A lone cysteine, flanked by proline and leucine, sat in a loop well apart from the paired cysteines of the target, a TlpA family protein disulfide reductase from Actinomycetes. An 83-residue minibinder was varied against this protein. Every structure and change in binding described here was computed by a model, and none was measured.

Target sequence: MSDARGRRATARGPLAGITVPCLGAPGTVDLAAALAGRPALLNVWASWCTPCREEIPVLNAYAELPDAVPVVGIDVRDDATSALGLLADLDTRYPSVVDTRGTLWAALQVPNAIPASYVLRPDGSIRRVASPMVFTDPGEVARTVQRYLAEP

Starting binder: GLFFFDFFNNNDYIEQIYRLYKKGASRSRRRKVRRFLLRQQGLDEDDEELQDLFDELEDNPDDDDYFEEFEEKLERYYRRKNR

This is the structural model for those sequences.
């Protein structure tokens, strides 16, 4: 991943300044800073969430497409051991962070029902994916991401 | 693409491993989590030093003193490989 040169706290929008632990790797990350200037797909999930478990392999397959934007999982209201186990069982290759303090939950205004997906646009704006609620194939993910990136 | 993660400033990573072994995960689940963790960090899951380190942990899953020693060894390994 190349670093967007000259890009500091220019990561704007609702996630700016929020740091969260990485799931399954040491350290913390400021997602807005790490992704500034780039599109991304953010996926809010939990290991106890059955539709999330069905969706993750679809997102994993999408993430491997040549034109995929970065995918980042956001694990919420979960047990870290269970979350790691699920990602390992599913051979998930895109990274996740853990929303231990609920700050991403609040900033994204996550609905009561998960999974919830969000398209981060290069300008830092974020669009919640209203349809589909649960992705069922990688082509659907690709079309949905491009739709939200093309919005004025 | 995992390089936006800081590799060694997060006690949560070590605690996540500790919770895995303290919660009595099956051998199969532990192996899958180990593989996942090593891949996320860009480390070779077939590395003999890492295999030995995790084998020692498997032999002493409930010993808090040993888990503290495991954390130190893993940190030293990690720093050497990421210098």
């Amino acid at each position: 991943m190349s670093d967007a040169r000259g890009r500091r706290a220019t990561a704007r929008g609702p996630l700016a300044g929020i740091t969260v632990p990485c799931l399954g790797a040491p350290g913390t990350v400021d997602l807005a800073a790490a992704l500034a200037g780039r599109p991304a797909l953010l996926n809010v999930w939990a290991s106890w969430c059955t539709p999330c478990r069905e969706e993750i392999p679809v997102l994993n397959a999408y993430a491997e497409l040549p034109d995929a934007v970065p995918v980042v999982g956001i694990d919420v209201r979960d047990d870290a051991t269970s979350a790691l186990g699920l990602l390992a069982d599913l051979d998930t290759r895109y990274p996740s962070v853990v929303d231990t303090r609920g700050t991403l939950w609040a900033a994204l205004q996550v609905p009561n029902a998960i999974p919830a997906s969000y398209v981060l646009r290069p300008d830092g704006s974020i669009r919640r994916v209203a349809s589909p609620m649960v992705f069922t194939d990688p082509g659907e993910v690709a079309r949905t991401v491009q739709r939200y990136l093309a919005e004025p | 693409g995992l390089f936006f993660f800081d590799f060694f400033n997060n006690n949560d990573y070590i605690e996540q491993i500790y919770r895995l072994y303290k919660k009595g995960a099956s051998r199969s689940r532990r192996r899958k989590v180990r593989r996942f963790l090593l891949r996320q960090q860009g480390l070779d899951e077939d590395d003999e030093e890492l295999q030995d380190l995790f084998d020692e942990l498997e032999d002493n899953p409930d010993d808090d003193d040993y888990f503290e020693e495991f954390e130190e060894k893993l940190e030293r390994y990690y720093r050497r490989k990421n210098r």

Each step applied several binder substitutions to the parent sequence, the best design up to that point. The starting binder could not be placed on the target with confidence, so its residues had no assignable contacts.

The first step combined p.Leu2Val, p.Phe8Met and p.Lys23Met in loops with p.Lys32Glu in helix 2. Predicted binding was reduced. The placement remained uncertain, leaving no structural explanation.

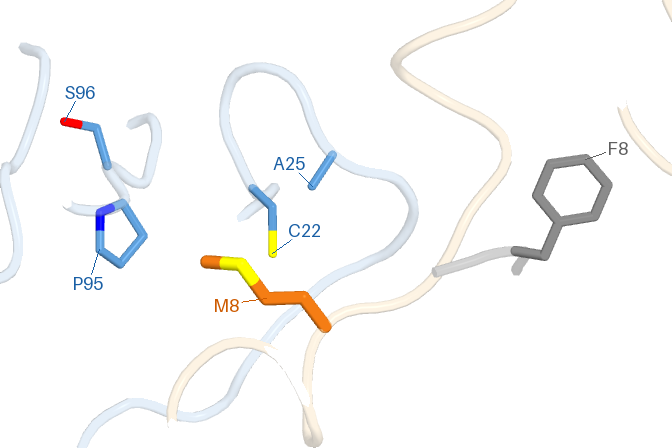
Binder p.Phe8Met near target Cys22, Ala25, Pro95 and Ser96, with the old binder overlaid on the new pose, the old side chain gray, the new one orange and target residues blue. Throughout, dashed lines are the polar contacts of just the one model drawn; the text goes by what most predictions agree on, which may be fewer bonds.

Next, p.Asn10Leu and p.Tyr13Leu put two aliphatic side chains into helix 1. This variant came out behind in the prediction and also lacked a reliable pose.

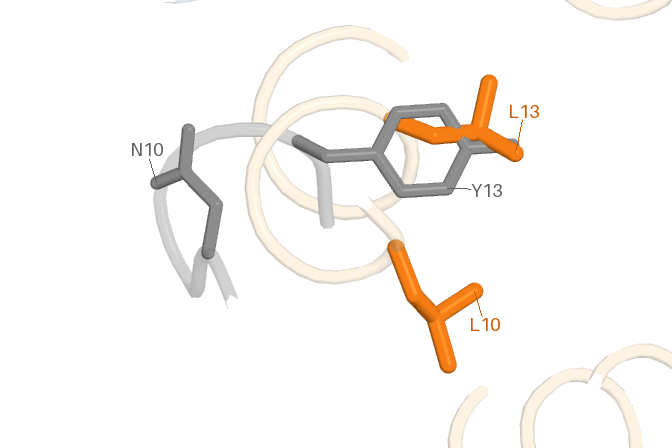
Binder p.Tyr13Leu and p.Asn10Leu, with the old binder overlaid on the new pose and no target residue near enough to draw.

The pair p.Phe5Leu and p.Asn10Ala trimmed one side chain in the N-terminal loop and one in helix 1. Predicted binding was essentially unchanged, and no defined interface emerged.

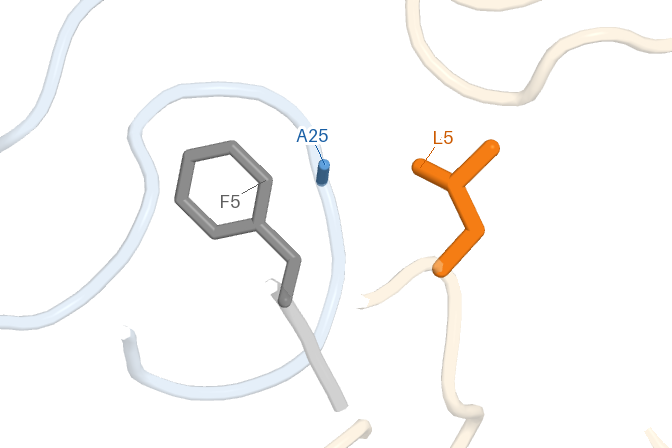
Binder p.Phe5Leu near target Ala25, with the old binder overlaid on the new pose.

The fourth step joined p.Asn10His and p.Tyr13Phe in helix 1 to p.Arg29Tyr and p.Phe36Ile in helix 2. The variant underperformed in silico. With its position still unresolved, no contact could account for this.

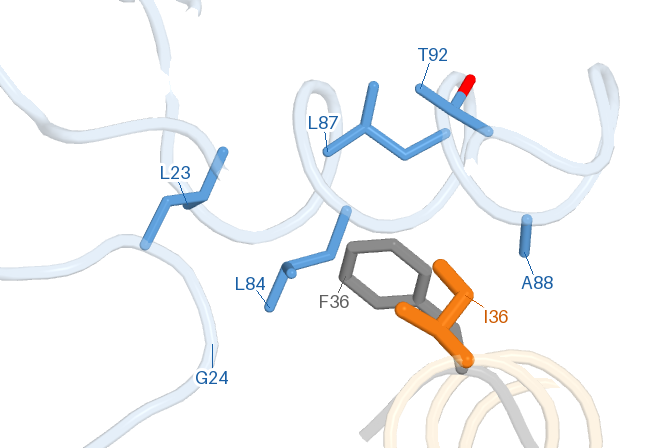
Binder p.Phe36Ile beside target Leu23, Gly24, Leu84, Leu87, Ala88 and Thr92.

Then p.Leu20Asp placed an acid in helix 1, while p.Arg29Lys kept a positive charge in helix 2. Predicted affinity was lower, again without a trustworthy pose, and the starting binder remained the parent sequence.

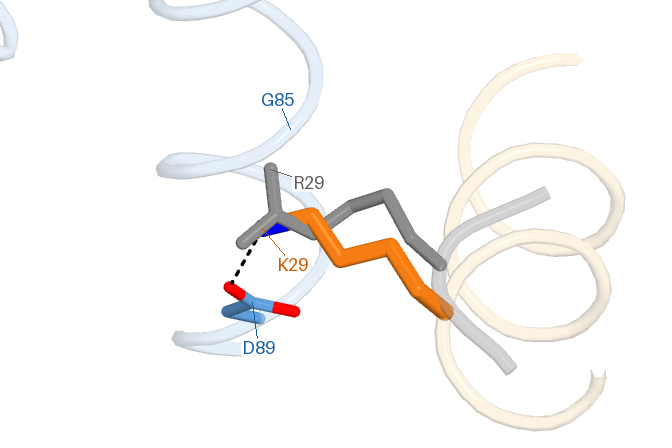
Binder p.Arg29Lys near target Gly85 and Asp89.

In the sixth step, p.Tyr13Phe removed a hydroxyl from helix 1 and p.Leu37Ile shifted a side-chain branch in helix 2. The result was a large predicted gain, and both were carried forward. The binder now had a defined pose, with Phe13 lying against target Gly24, Ala25 and Pro26, and Ile37 grazing target Gly24. Those small, nonpolar target residues plausibly suited a flat ring. Yet Phe13 had also appeared in the fourth step without benefit, so it could not take sole credit.

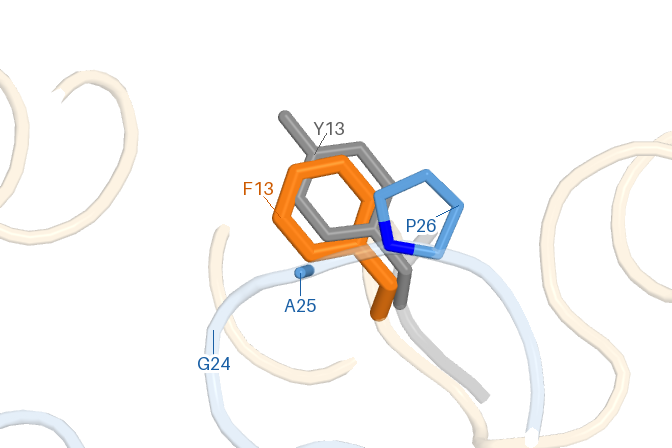
Binder p.Tyr13Phe with target Gly24, Ala25 and Pro26.

The substitutions p.Leu20Lys and p.Gln41Glu each introduced a charge. Binder Leu20 had lightly touched target Thr81, Leu84 and Gly85, while Gln41 in helix 2 had rested on target Ala25 and Pro26. Predicted binding was sharply reduced, and the defined pose disappeared. Charged groups are costly to strip of water, and these uncharged patches probably offered little compensation.

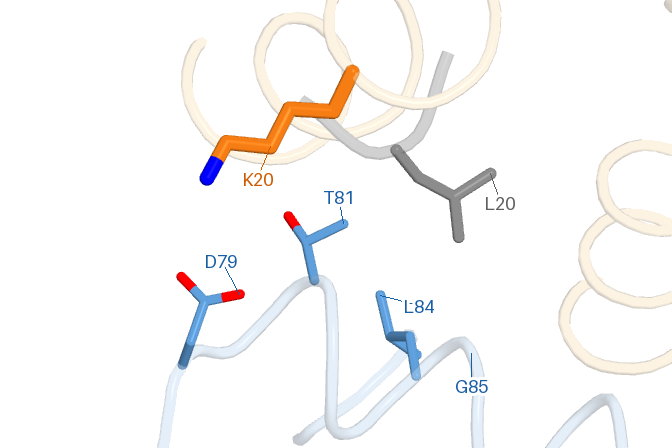
Binder p.Leu20Lys near target Asp79, Thr81, Leu84 and Gly85.

The same two positions, with the same prior contacts, next received p.Leu20Val and p.Gln41Met. This design outperformed the parent sequence in silico and replaced it. Val20 brushed target Thr81 and Leu84, and Met41 packed against target Pro26. Binder Phe3 picked up target Val29, Leu31 and Pro95, although Gln16 left target Ala80. Nonpolar side chains seemed to suit these patches better than charges, though the extra Phe3 packing may also have contributed.

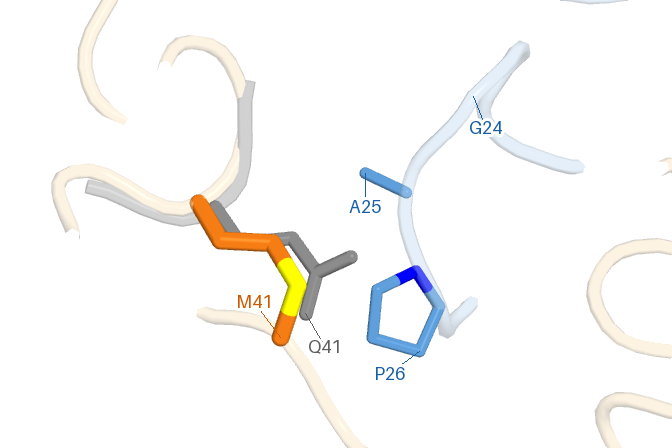
Binder p.Gln41Met beside target Gly24, Ala25 and Pro26.

The ninth step brought p.Ile17Tyr, p.Arg29Asp and p.Phe36Ala. Ile17 in helix 1 had no persistent target contact. Arg29 had touched target Gly85 and formed a salt bridge with target Asp89, and Phe36 had covered target Gly24, Leu84, Leu87, Ala88 and Thr92. The variant came out far behind in the prediction and could no longer be placed reliably. Setting acid against acid and removing a large hydrophobic surface were both plausible causes.

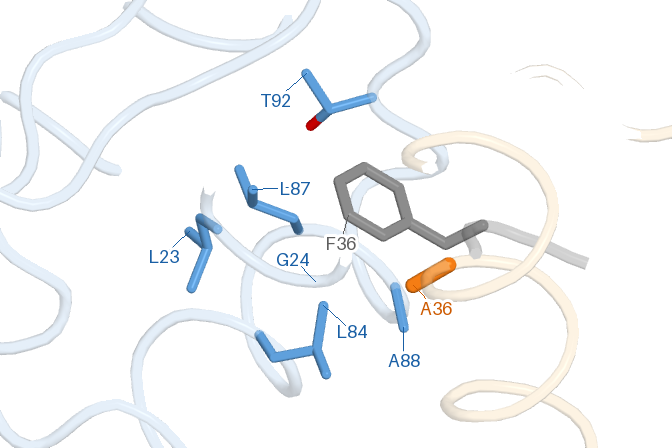
Binder p.Phe36Ala with target Leu23, Gly24, Leu84, Leu87, Ala88 and Thr92.

Next came p.Asp12Glu and p.Arg19Asp in helix 1, together with p.Phe36Tyr. Asp12 had lain against target Pro21, Arg19 had paired with target Asp79 and touched target Thr81, and Phe36 had occupied the patch around target Leu87. Predicted binding was improved, and all three were kept. Glu12 still met target Pro21, Tyr36 retained the phenylalanine's partners, and Asp19 stayed on target Thr81 without the salt bridge. The backbone of binder Gln16 gained a hydrogen bond to target Thr81, which may have helped. The lost salt bridge was evidently dispensable in this combination.

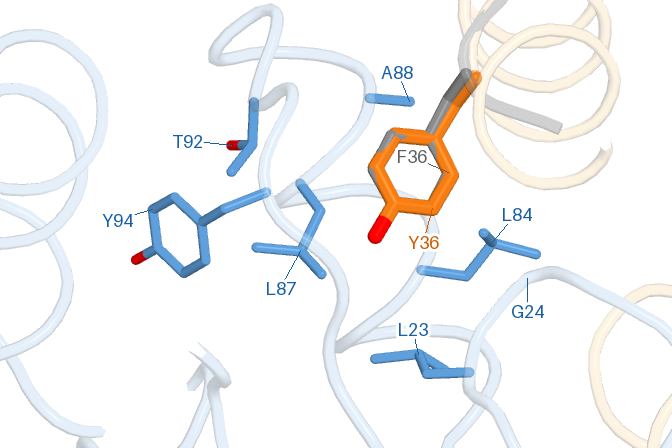
Binder p.Phe36Tyr with target Leu23, Gly24, Leu84, Leu87, Ala88, Thr92 and Tyr94.

The eleventh step combined p.Asn11Glu in helix 1, p.Ala25Leu in the following loop, p.Glu58Asp in helix 3 and p.Glu71Met in helix 4. Of the old residues, only Glu71 had a contact to speak of, a faint one with target Pro26. Predicted affinity was higher, making this the new parent sequence. Leu25 packed on target Thr81, while the other three made no lasting contact.

The surroundings shifted too. The backbones of binder Asp19 and Val20 now hydrogen-bonded to target Thr81 in place of Gln16, and binder Lys23 formed a salt bridge with target Asp79. Asp19 gave up its packing on target Thr81, and Tyr36 left target Gly24. A closer fit around the threonine was a reasonable explanation, though no substitution was tested alone.

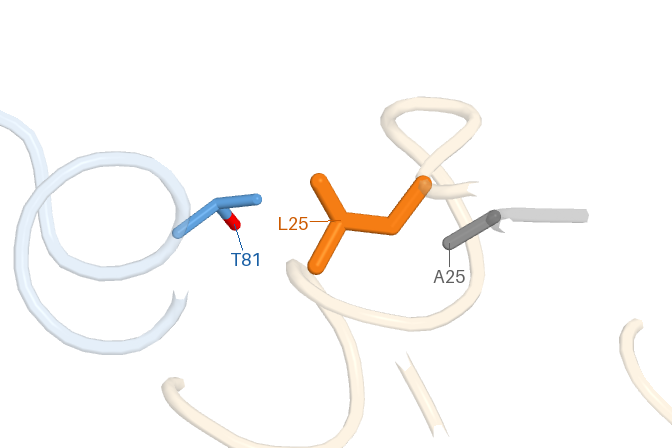
Binder p.Ala25Leu next to target Thr81.

Helix 1 then received p.Gln16Ser and p.Val20Gln. Gln16 had hydrogen-bonded to the backbone of target Cys22 and Gly24 and leaned on target Leu23, while Val20 had held target Thr81 by packing and a backbone hydrogen bond. A predicted loss followed. Both new residues only skimmed target Thr81 and Leu84, with Ser16 also near target Ala80. Binder Asn10 found backbone partners in the target's cysteine loop, but Leu2 and Phe3 lost contacts. Serine was probably too short to stand in for the glutamine amide.

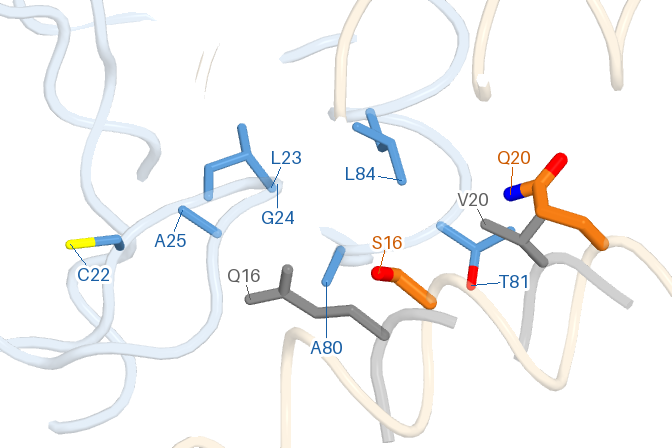
Binder p.Gln16Ser and p.Val20Gln with target Cys22 to Ala25, Ala80, Thr81 and Leu84.

The thirteenth step paired p.Phe13Ile with p.Gln40Ala. Phe13 had covered target Gly24 to Pro26, and Gln40 in helix 2 had hydrogen-bonded to the backbone of target Arg93 while packing on target Pro95. The variant underperformed in silico. Ile13 kept the same partners, but Ala40 merely grazed target Leu23 to Ala25, and binder Leu2 and Phe3 lost some packing. The missing amide was a likely cost, since alanine has no side-chain group for hydrogen bonding.

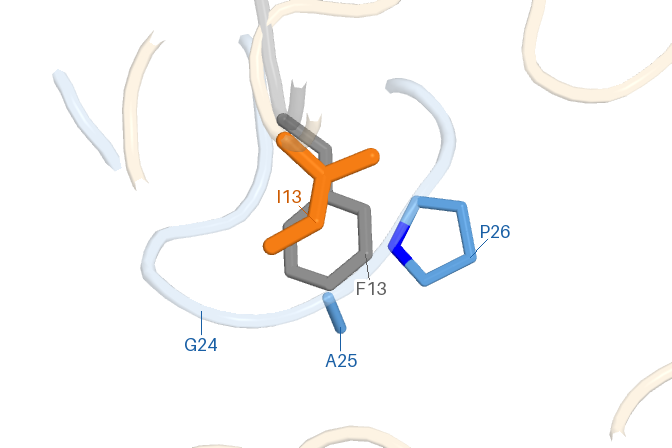
Binder p.Phe13Ile against target Gly24, Ala25 and Pro26.

Those positions were varied again by p.Phe13Leu and p.Gln40Met, alongside p.Leu2Ile, where the leucine had packed on target Leu35 and Pro70. Predicted affinity was lower. Ile2 hardly reached target Ala34, Leu13 stayed on target Gly24 to Pro26, and Met40 lay along target Arg93 to Pro95 without a hydrogen bond. Binder Arg39 gained a bond to the backbone of target Thr92, while Asp19 lost its bond to target Thr81. Nonpolar packing at position 40 apparently did not make up for these changes.

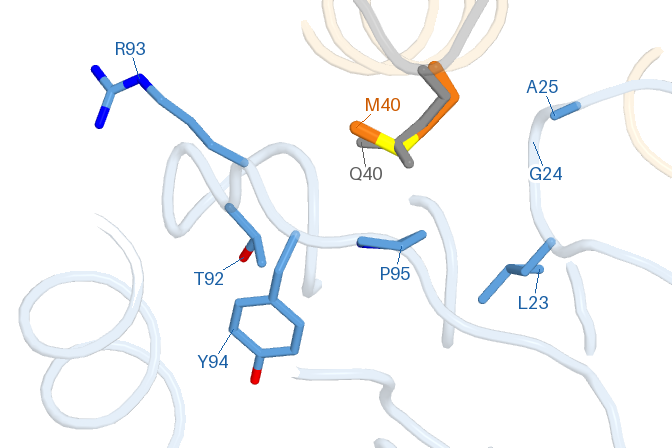
Binder p.Gln40Met with target Leu23 to Ala25 and Thr92 to Pro95.

The fifteenth step combined p.Phe13Leu with p.Gln16Gly, altering the ring that covered the target's cysteine loop and the amide that bonded to its backbone. The predicted loss was large. Leu13 retained its three partners, but Gly16 made only glancing contact with target Ala80, Thr81 and Leu84, and the binder's N-terminal contacts rearranged. Glycine both removed the side-chain hydrogen bonds and tends to weaken helices, which could explain a steeper fall than in the serine variant.

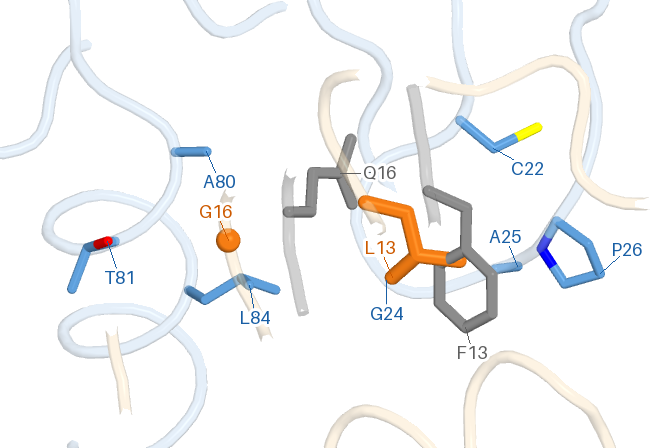
Binder p.Gln16Gly and p.Phe13Leu with target Cys22, Gly24 to Pro26, Ala80, Thr81 and Leu84.

Two loop substitutions followed, p.Leu2Glu and p.Lys23Arg. Leu2 had rested on target Leu35 and Pro70, and Lys23 had paired with target Asp79 and touched target Thr81. Predicted binding stayed about level, and the parent sequence was retained. Arg23 preserved both interactions, whereas Glu2 had no stable partner. Binder Phe3 shed several contacts, and Asn10 bonded to the backbone of target Gly27. This suggested that the N-terminal packing was negotiable and that either basic residue could serve at position 23.

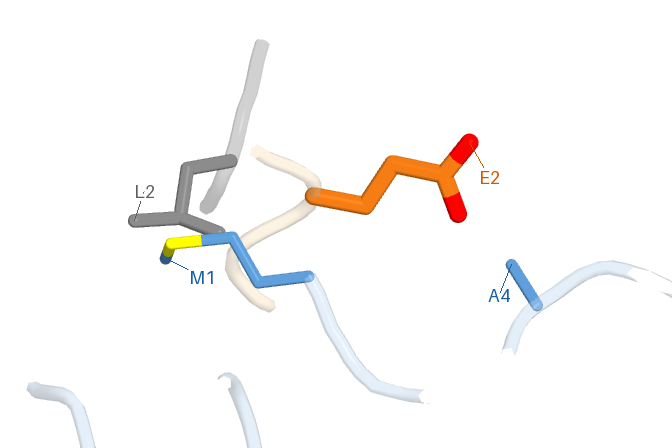
Binder p.Leu2Glu near target Met1 and Ala4, with the old binder overlaid on the new pose.

Then p.Val20Thr and p.Gln40Phe replaced the valine on target Thr81 and the glutamine bonded to the backbone of target Arg93. The design came out behind in the prediction. Thr20 touched target Thr81 and Leu84 only lightly, and the backbone hydrogen bonds from binder positions 19 and 20 were gone. Phe40 spread over target Cys22 to Ala25 and Pro95. As with methionine, broader packing seemed a poor exchange for hydrogen bonds.

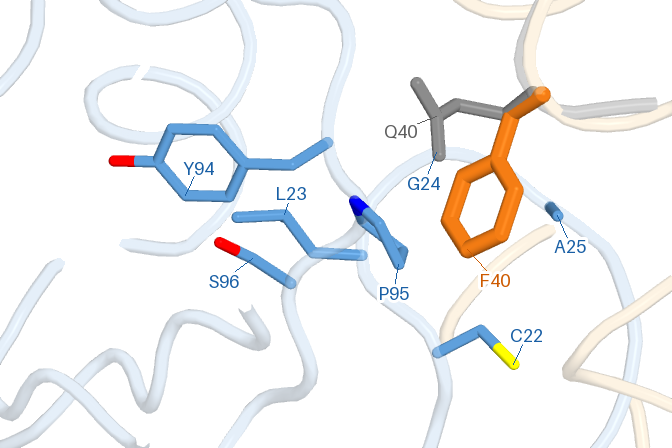
Binder p.Gln40Phe with target Cys22 to Ala25 and Tyr94 to Ser96.

In helix 2, p.Tyr36Ile was combined with p.Arg39Glu. Tyr36 had packed on target Leu84, Leu87, Ala88 and Thr92. Arg39 had formed a salt bridge with target Asp91 while lying against the like-charged target Arg93. Predicted binding was greatly reduced. Glu39 paired with target Arg93 instead, but Ile36 reached only target Leu87 and Ala88. Binder Val33 also left target Ala88, and Gln40 lost its hydrogen bond. Relieving the charge repulsion apparently could not offset the looser fit of helix 2.

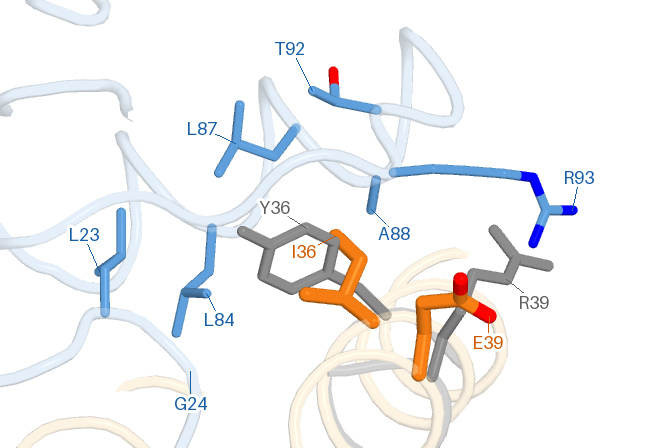
Binder p.Tyr36Ile and p.Arg39Glu with target Leu23, Gly24, Leu84, Leu87, Ala88, Thr92 and Arg93.

The best design overall was the one from the eleventh step, which also carried the substitutions of the sixth, eighth and tenth. It far outperformed the starting binder in silico, and its interface was modelled with confidence.

Final binder: GLFFFDFFNNEEFIEQIYDVYKKGLSRSRRRKVRRYILRQMGLDEDDEELQDLFDELDDNPDDDDYFEEFMEKLERYYRRKNR

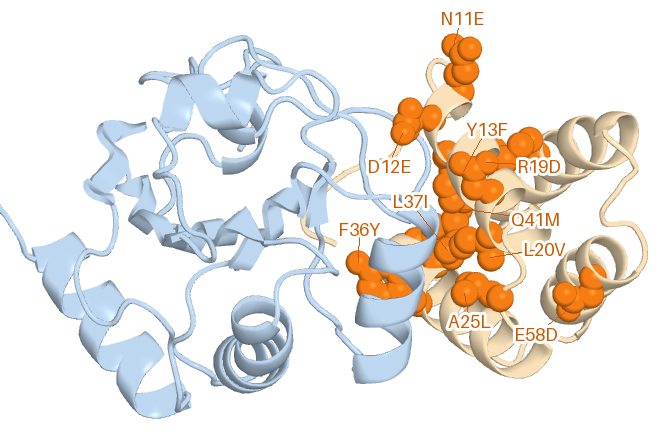
The whole final complex, with the target pale blue, the binder pale orange and side chains that differ from the start as orange spheres.

Because substitutions always came in groups, the preferences at single positions remained inferences. The predictions favored nonpolar cover for target Gly24 to Pro26, supplied by binder Phe13, Ile37 and Met41 with help from Phe5 and Phe7. They favored an aromatic ring at binder position 36 across target Leu84, Leu87, Ala88 and Thr92, and glutamines at binder positions 16 and 40 to reach the backbone of target Cys22, Gly24 and Arg93. Around target Thr81, the preferred side chains were the nonpolar Val20 and Leu25, while basic binder residues at 23, 29 and 39 met target Asp79, Asp89 and Asp91. The N-terminal packing of Leu2 and Phe3 looked less essential.

The predictions argued against polar or charged side chains at binder position 20, acids at 29, 39 or 41, aliphatic replacements at 13 or 36, and any trade of the two glutamines for residues unable to keep their hydrogen bonds.